Nanobody design against a helix-turn-helix transcriptional regulator

This site mixes oily and charged surface: leucines and aromatic rings lie among lysines and an arginine, so a binder must cover nonpolar groups without stranding charges away from water. The target is a helix-turn-helix transcriptional regulator from the Terrabacteria group, possibly a single domain of it. All structures here are computed, and each outcome rests on a prediction model's rating of the interface, not on measurement.

Target sequence: MHYGQVIKAKRQAQSLSSQKLADILGINRSALCLYETGKRNVSKNHAKIMENYINGRYDIAIRDMLLSNLRKKYEHLTGRKGLEFWE

Starting nanobody: QVQLVESGGGLVQAGGSLRLSCAASGRISSDAIAGWFRQAPGKEREFVAVVIVLIDRTDYAHSVKGRFTISRDNAKNTVYLQMNSLKPEDTAVYYCAVIHFGGGLGFKTYWGQGTQVTVSS

Backbone model:
Amino acid sequence: MHYGQVIKAKRQAQSLSSQKLADILGINRSALCLYETGKRNVSKNHAKIMENYINGRYDIAIRDMLLSNLRKKYEHLTGRKGLEFWE
Amino acid sequence: QVQLVESGGGLVQAGGSLRLSCAASGRISSDAIAGWFRQAPGKEREFVAVVIVLIDRTDYAHSVKGRFTISRDNAKNTVYLQMNSLKPEDTAVYYCAVIHFGGGLGFKTYWGQGTQVTVSS
Repeated sequence: MHYGQVIKAKRQAQSLSSQKLADILGINRSALCLYETGKRNVSKNHAKIMENYINGRYDIAIRDMLLSNLRKKYEHLTGRKGLEFWE
Repeated sequence: QVQLVESGGGLVQAGGSLRLSCAASGRISSDAIAGWFRQAPGKEREFVAVVIVLIDRTDYAHSVKGRFTISRDNAKNTVYLQMNSLKPEDTAVYYCAVIHFGGGLGFKTYWGQGTQVTVSS
């Protein structure tokens, strides 16, 4: 599997838009898109970040951030605490 | 940026069914939460149901559990509320709502104009 295809497949499995992942990783969205399609080689500055992402260094933080944001939206919209929601 | 239009309301006899639709014009992000609320005359707007597609979860107010079902059609960019075993107490204006991230300013909630549901005894 092409390196960019691995990045895109993981991002999609985590239900992240390209903009959201780019924001998390601190890189430009257009650069991320070009890396994912293979139209640009990953720069040296970005290679460590991409390697860390592929290897799961950010997975717990990403999951925690996504769940926290969903909880905040749910509570804001409904006024209810979703205790089972967070198990 | 996102406009929500409810439809499917009307007059129905107690015990009957209605299906409400909420069509969105514009993109709804995959991490958005969509829901239905209602407001009867002289009462505050109250929660009815939500769907959270990202984690495959739904939630309902106790008063409608077992009778109402929320669902989503991604192809049509539409959220539905199937209302069965309707009671006169369900009479209200029903509103669709969607909550998004608001570009660094916190959450943004979009509301529809509402659709009237009247349940006669």

Numbering is sequential along each chain and follows no antibody scheme. Each candidate mutates the incumbent, the best nanobody so far, and is compared with it.

1. In A32->E/I55->T/F107->M/T109->A, binder I55 initially rests on target F85, and binder F107 on target K72, K73 and H76; the other two only graze the target. The modelled interface deteriorates, and the starting design stays. No reliable pose emerges; lost nonpolar contact is one possible cause.

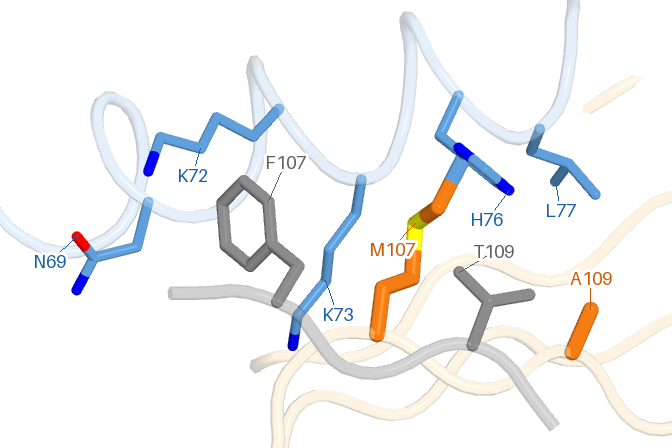
F107->M/T109->A beside target N69, K72, K73, H76 and L77, with old side chains gray, new ones orange and target residues blue. The close-ups each come from a single predicted structure, whose polar contacts are dashed; the discussion ignores those that don't recur across predictions.

2. The next candidate is S29->D/D31->W/A34->M/F101->D. Binder D31 forms a salt bridge with target K73, binder F101 brushes target K20, N69 and K73, and the others lack steady contacts. Predicted affinity is much higher, and this becomes the incumbent. Binder D29 now pairs with target K20, while binder D101 bridges target K20 and K73 and hydrogen-bonds to N69. Binder W31 keeps its backbone hydrogen bond to target K73, adds one to the S15 backbone, and covers target L16, K20, M65, L66 and N69. Binder M34 finds no steady partner. Acids matched to lysines and a broad ring over nonpolar surface probably help, though their contributions cannot be separated.

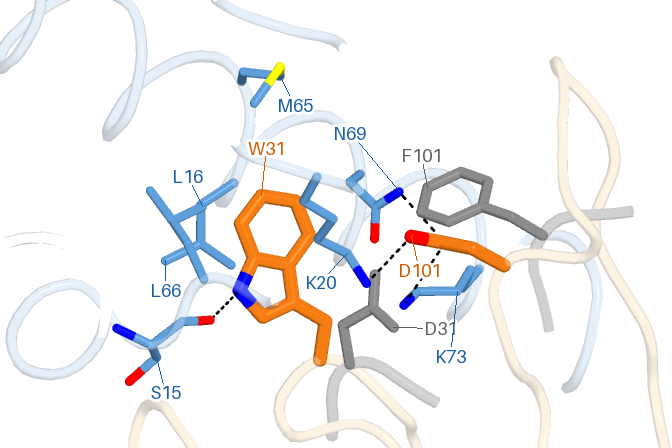
D31->W/F101->D among target S15, K20, L66, N69 and K73.

3. L54->F/D59->S/A97->I alters a leucine lying on target L66, an aspartate bonded to target Y74 and R80, and an alanine skimming target L77. The combination is predicted to be very damaging and is dropped. The model cannot place it with confidence. Serine cannot form the salt bridge to target R80, which may matter, as may the two bulkier side chains.

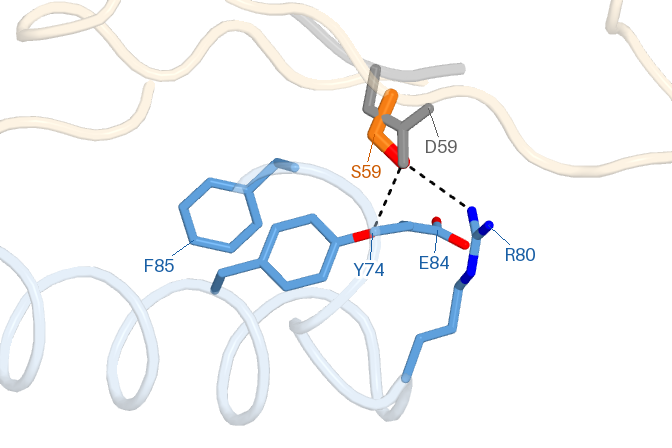
D59->S near target Y74, R80, E84 and F85.

4. Before S30->L/I52->T/D59->G, binder S30 hydrogen-bonds to the target S15 backbone, binder I52 meets target L70, F85 and W86, and binder D59 holds target Y74 and R80. The candidate is inferior by the score and is discarded. Binder L30 merely leans on target S15, binder T52 loses target F85, and binder G59 loses both partners. The missing polar bonds and smaller nonpolar contact plausibly explain the decline.

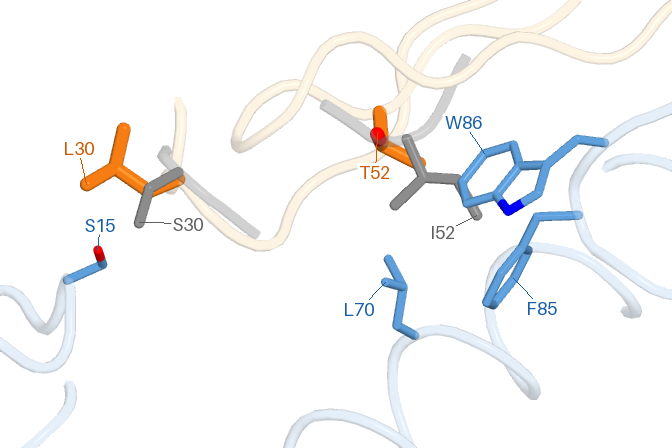
I52->T/S30->L with target S15, L70, F85 and W86.

5. W31->D/R57->S/D101->F restores two starting residues. It replaces the tryptophan spanning target L16 and L66, an arginine against target F85, and the aspartate between target K20 and K73. By the model, binding is far less likely, so the incumbent stands. There is no trustworthy pose, but the result fits the idea that binder W31, D101 or both underlie the earlier gain.

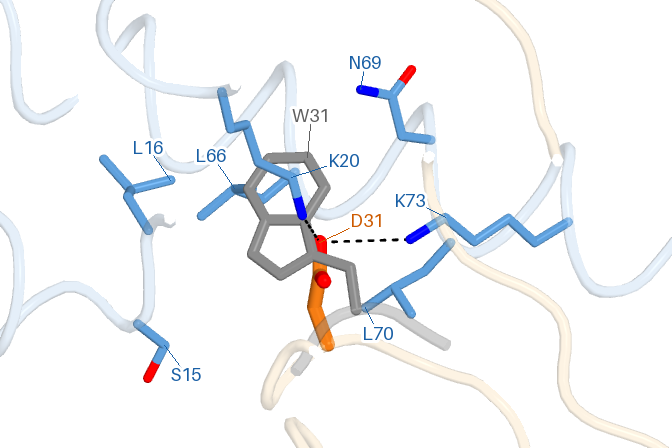
W31->D beside target S15, L16, K20, L66 and K73.

6. In V53->L/I55->T/H100->E, binder V53 has no steady partner, binder I55 touches target L70 and W86, and binder H100 grazes target K73. The modelled interface improves, and all three mutations carry forward. Binder L53 and T55 make no steady contact, and E100 still only grazes the lysine. Elsewhere, binder W31 trades target L16, M65 and N69 for L70 and a hydrogen bond to the Q14 backbone. That shift, or added negative charge near a basic surface, may be responsible.

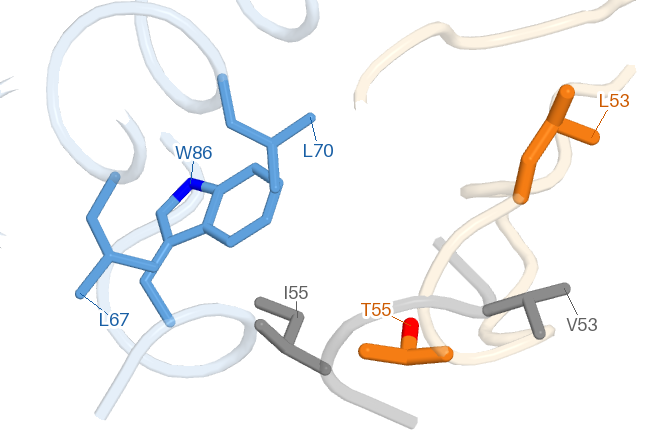
I55->T/V53->L with target L67, L70 and W86.

7. I33->V/R57->K/D101->S shortens binder I33, which nestles among target L70, K73, Y74 and L77, and changes the partners of target F85 and of K20 and K73. Predicted affinity is much lower, and the candidate is rejected. Its placement is uncertain, but losing the aspartate's two salt bridges is a likely contributor.

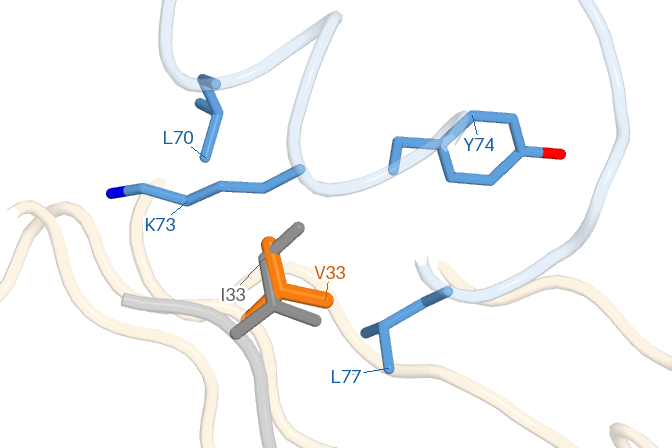
I33->V among target L70, K73, Y74 and L77.

8. D29->T/D59->S/D101->P replaces three acids that pair with target K20, R80 and K73. It is far inferior by the score and is set aside. Although no dependable structure results, leaving those positive groups without partners is a reasonable explanation; proline may also distort CDR3.

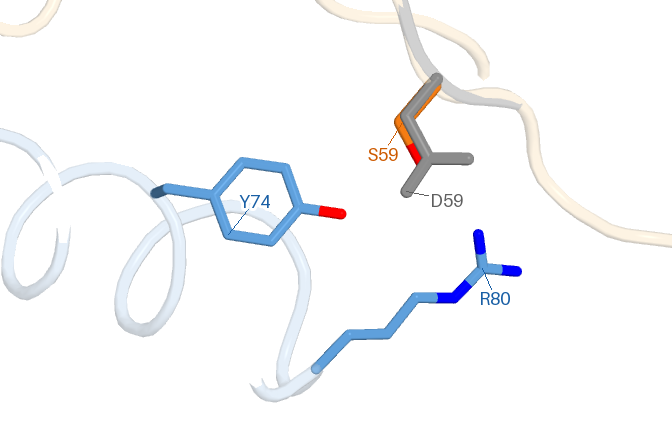
D59->S laid onto the earlier design's pose, with target Y74 and R80.

9. D29->G/D59->N/I99->V/D101->S changes the same acids along with binder I99, which contacts target K73, H76 and L77. The modelled interface deteriorates sharply, leaving the incumbent in place. The pose is unresolved. Asparagine keeps roughly the shape of aspartate, yet the same three charges vanish, again suggesting that charge pairing matters.

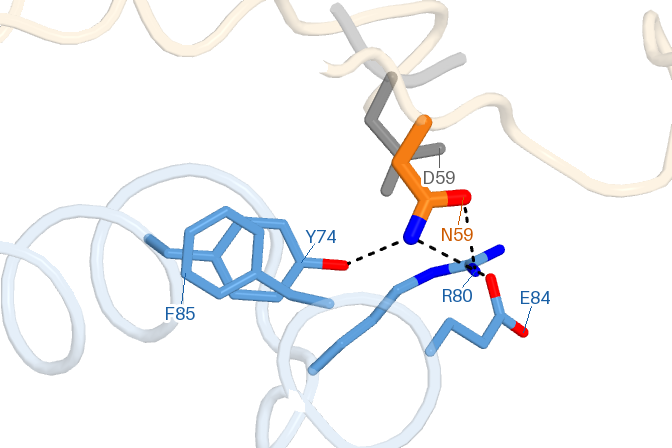
D59->N near target Y74, R80, E84 and F85.

10. In I52->P/D101->E/T109->E, binder I52 starts against target L70, F85 and W86, binder D101 bridges target K20 and K73, and binder T109 lacks steady contact. The set is predicted to be strongly damaging and is not kept. Binder E101 reaches target K20 and N69 but loses K73, and binder D29 loses its salt bridge too. Binder P52 gives up target L70, while binder E109 gains a hydrogen bond to target H76. Glutamate may be too long for the lysine network, though the proline could also be at fault.

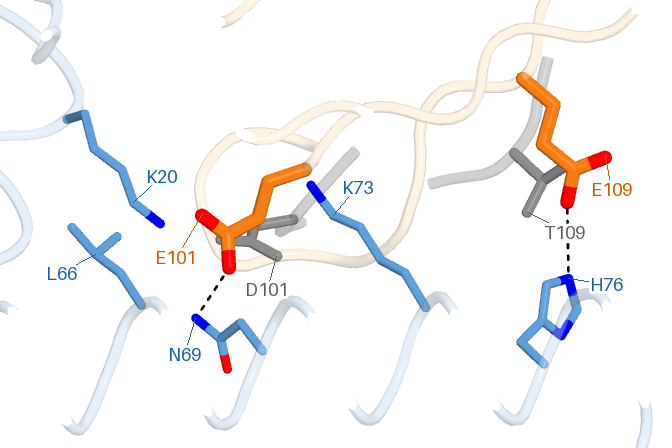
D101->E/T109->E with target K20, N69, K73 and H76.

11. I33->D/R57->L/F107->L changes the isoleucine beside target L70 and L77, the arginine on target F85, and the ring against target K72 and K73. The model finds this candidate much less likely to bind, and it is dropped. No clear pose forms; burying a charge at binder position 33 would probably be costly.

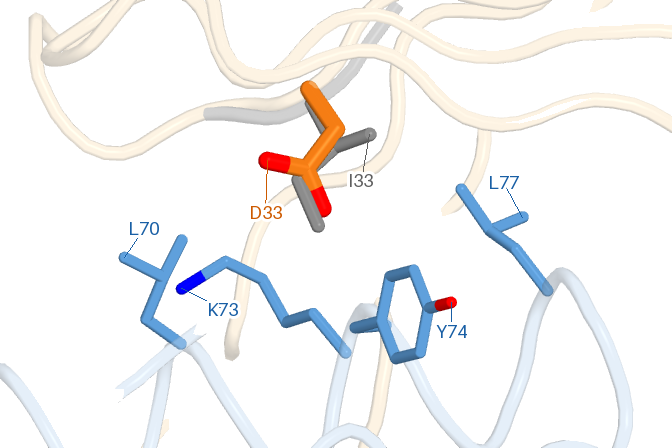
I33->D laid onto the earlier design's pose, among target L70, K73, Y74 and L77.

12. I33->F/R57->K/T109->M revisits that isoleucine and arginine, plus a threonine without a steady partner. Predicted affinity is far lower, so the incumbent remains. The binding geometry is uncertain, but a phenyl ring may overfill the space that isoleucine occupies.

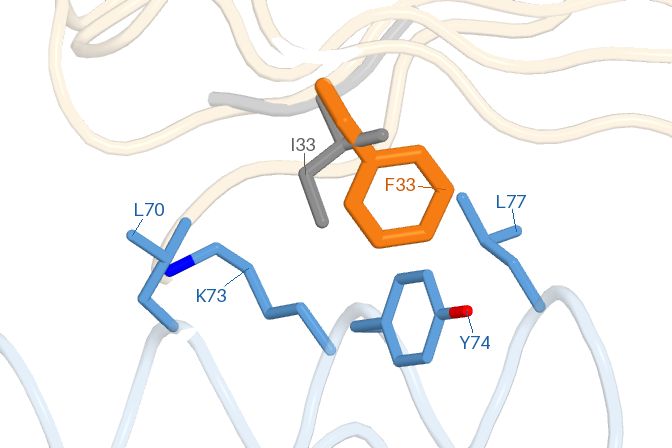
I33->F on the earlier design's pose, with target L70, K73, Y74 and L77.

13. In A32->G/G102->T/L105->G, binder A32 lightly touches target K73, and the two CDR3 residues have no steady contacts. The mutations are predicted to be advantageous, giving a new incumbent. Binder G32 just brushes target L70 and K73, while binder T102 and G105 still lack partners. The contacts do not explain the gain.

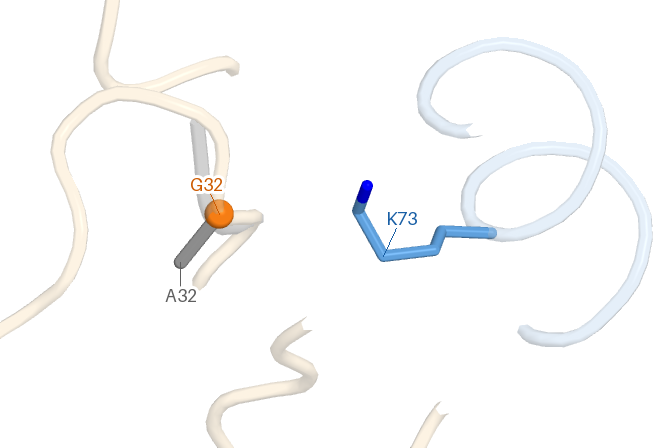
A32->G beside target K73.

14. G32->A/I33->A/T55->I/D101->F reverts two residues with little or no contact, trims the isoleucine beside target L70 and L77, and replaces the acid between target K20 and K73. The modelled interface deteriorates greatly, and nothing carries forward. Without a credible pose, lost salt bridges and a gap at binder position 33 are only plausible causes.

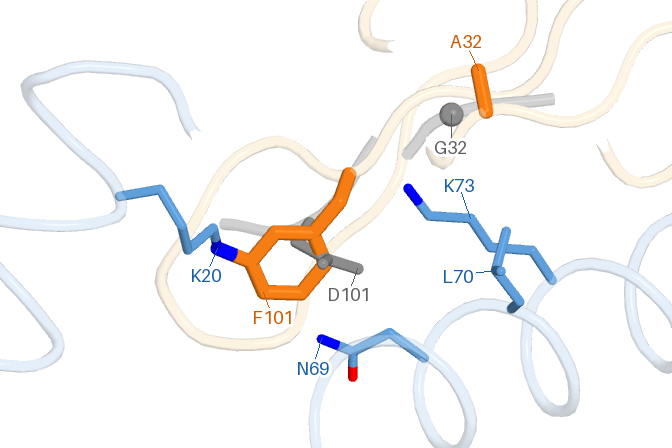
D101->F/G32->A near target K20, N69, L70 and K73.

15. I52->K/D101->G/T109->I alters the isoleucine on target L70 and F85, the same bridging acid, and a threonine skimming target H76 and L77. This candidate is markedly inferior by the score and is discarded. It has no settled pose, but adding a positive charge while removing a negative one seems ill suited to this basic site.

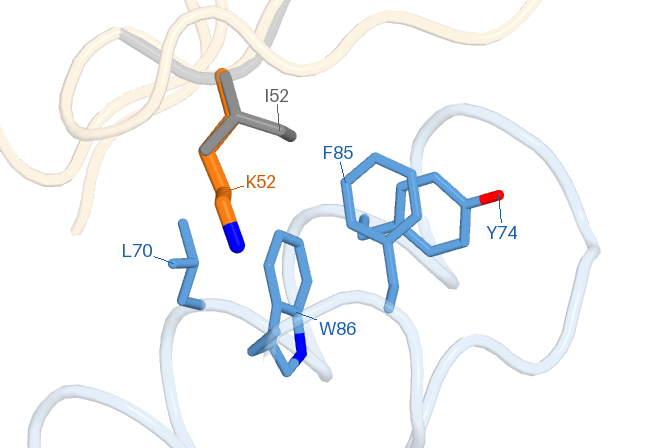
I52->K laid onto the earlier design's pose, with target L70, Y74, F85 and W86.

16. In S30->N/G32->P/I52->F/D101->W, the first two residues lightly touch target S15, L70 and K73, the isoleucine meets target L70 and F85, and the aspartate joins target K20 and K73. Predicted affinity is much lower, and the incumbent holds. The model offers no secure placement; crowding, backbone strain and lost charge pairing could all contribute.

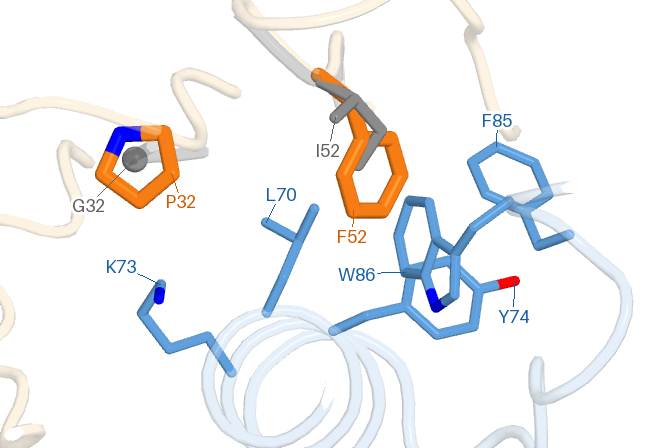
I52->F/G32->P on the earlier design's pose, near target L70, K73, Y74, F85 and W86.

The best design is candidate 13, which also inherits the mutations of candidates 2 and 6. It is far superior to the start by the score, and its interface is predicted with confidence.

Final sequence: QVQLVESGGGLVQAGGSLRLSCAASGRIDSWGIMGWFRQAPGKEREFVAVVILLTDRTDYAHSVKGRFTISRDNAKNTVYLQMNSLKPEDTAVYYCAVIEDTGGGGFKTYWGQGTQVTVSS

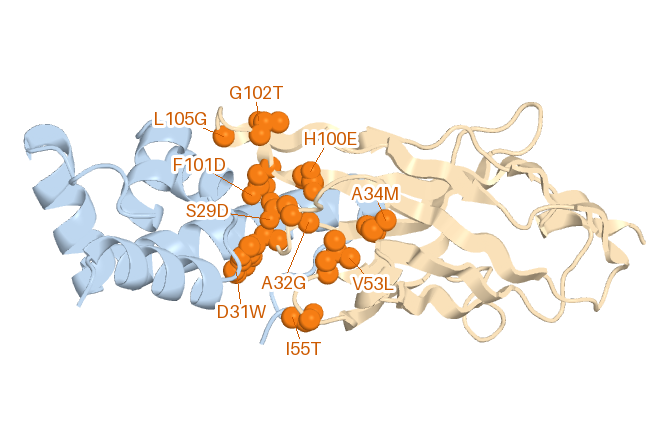
The final complex, with the target pale blue, the binder pale orange and side chains that differ from the start as orange spheres.

The predictions favor a nonpolar center flanked by acids. Binder I33, I52 and I99, supported by F37, F47, V50 and F107, cover the target helix from L70 to T78, and binder I52 and R57 meet target F85. Isoleucine appears to suit binder positions 33 and 52. A tryptophan at binder position 31 combines leucine contacts with hydrogen bonds to the target backbone. Aspartates supply the charge pairing: binder D29 with target K20, binder D101 with target K20 and K73, and binder D59 with target R80, plus a hydrogen bond to Y74.

The predictions disfavor neutralizing these acids, lengthening binder D101, and putting charged, smaller or bulkier residues at binder positions 33 and 52. Because every candidate combines mutations, each of these preferences remains an inference.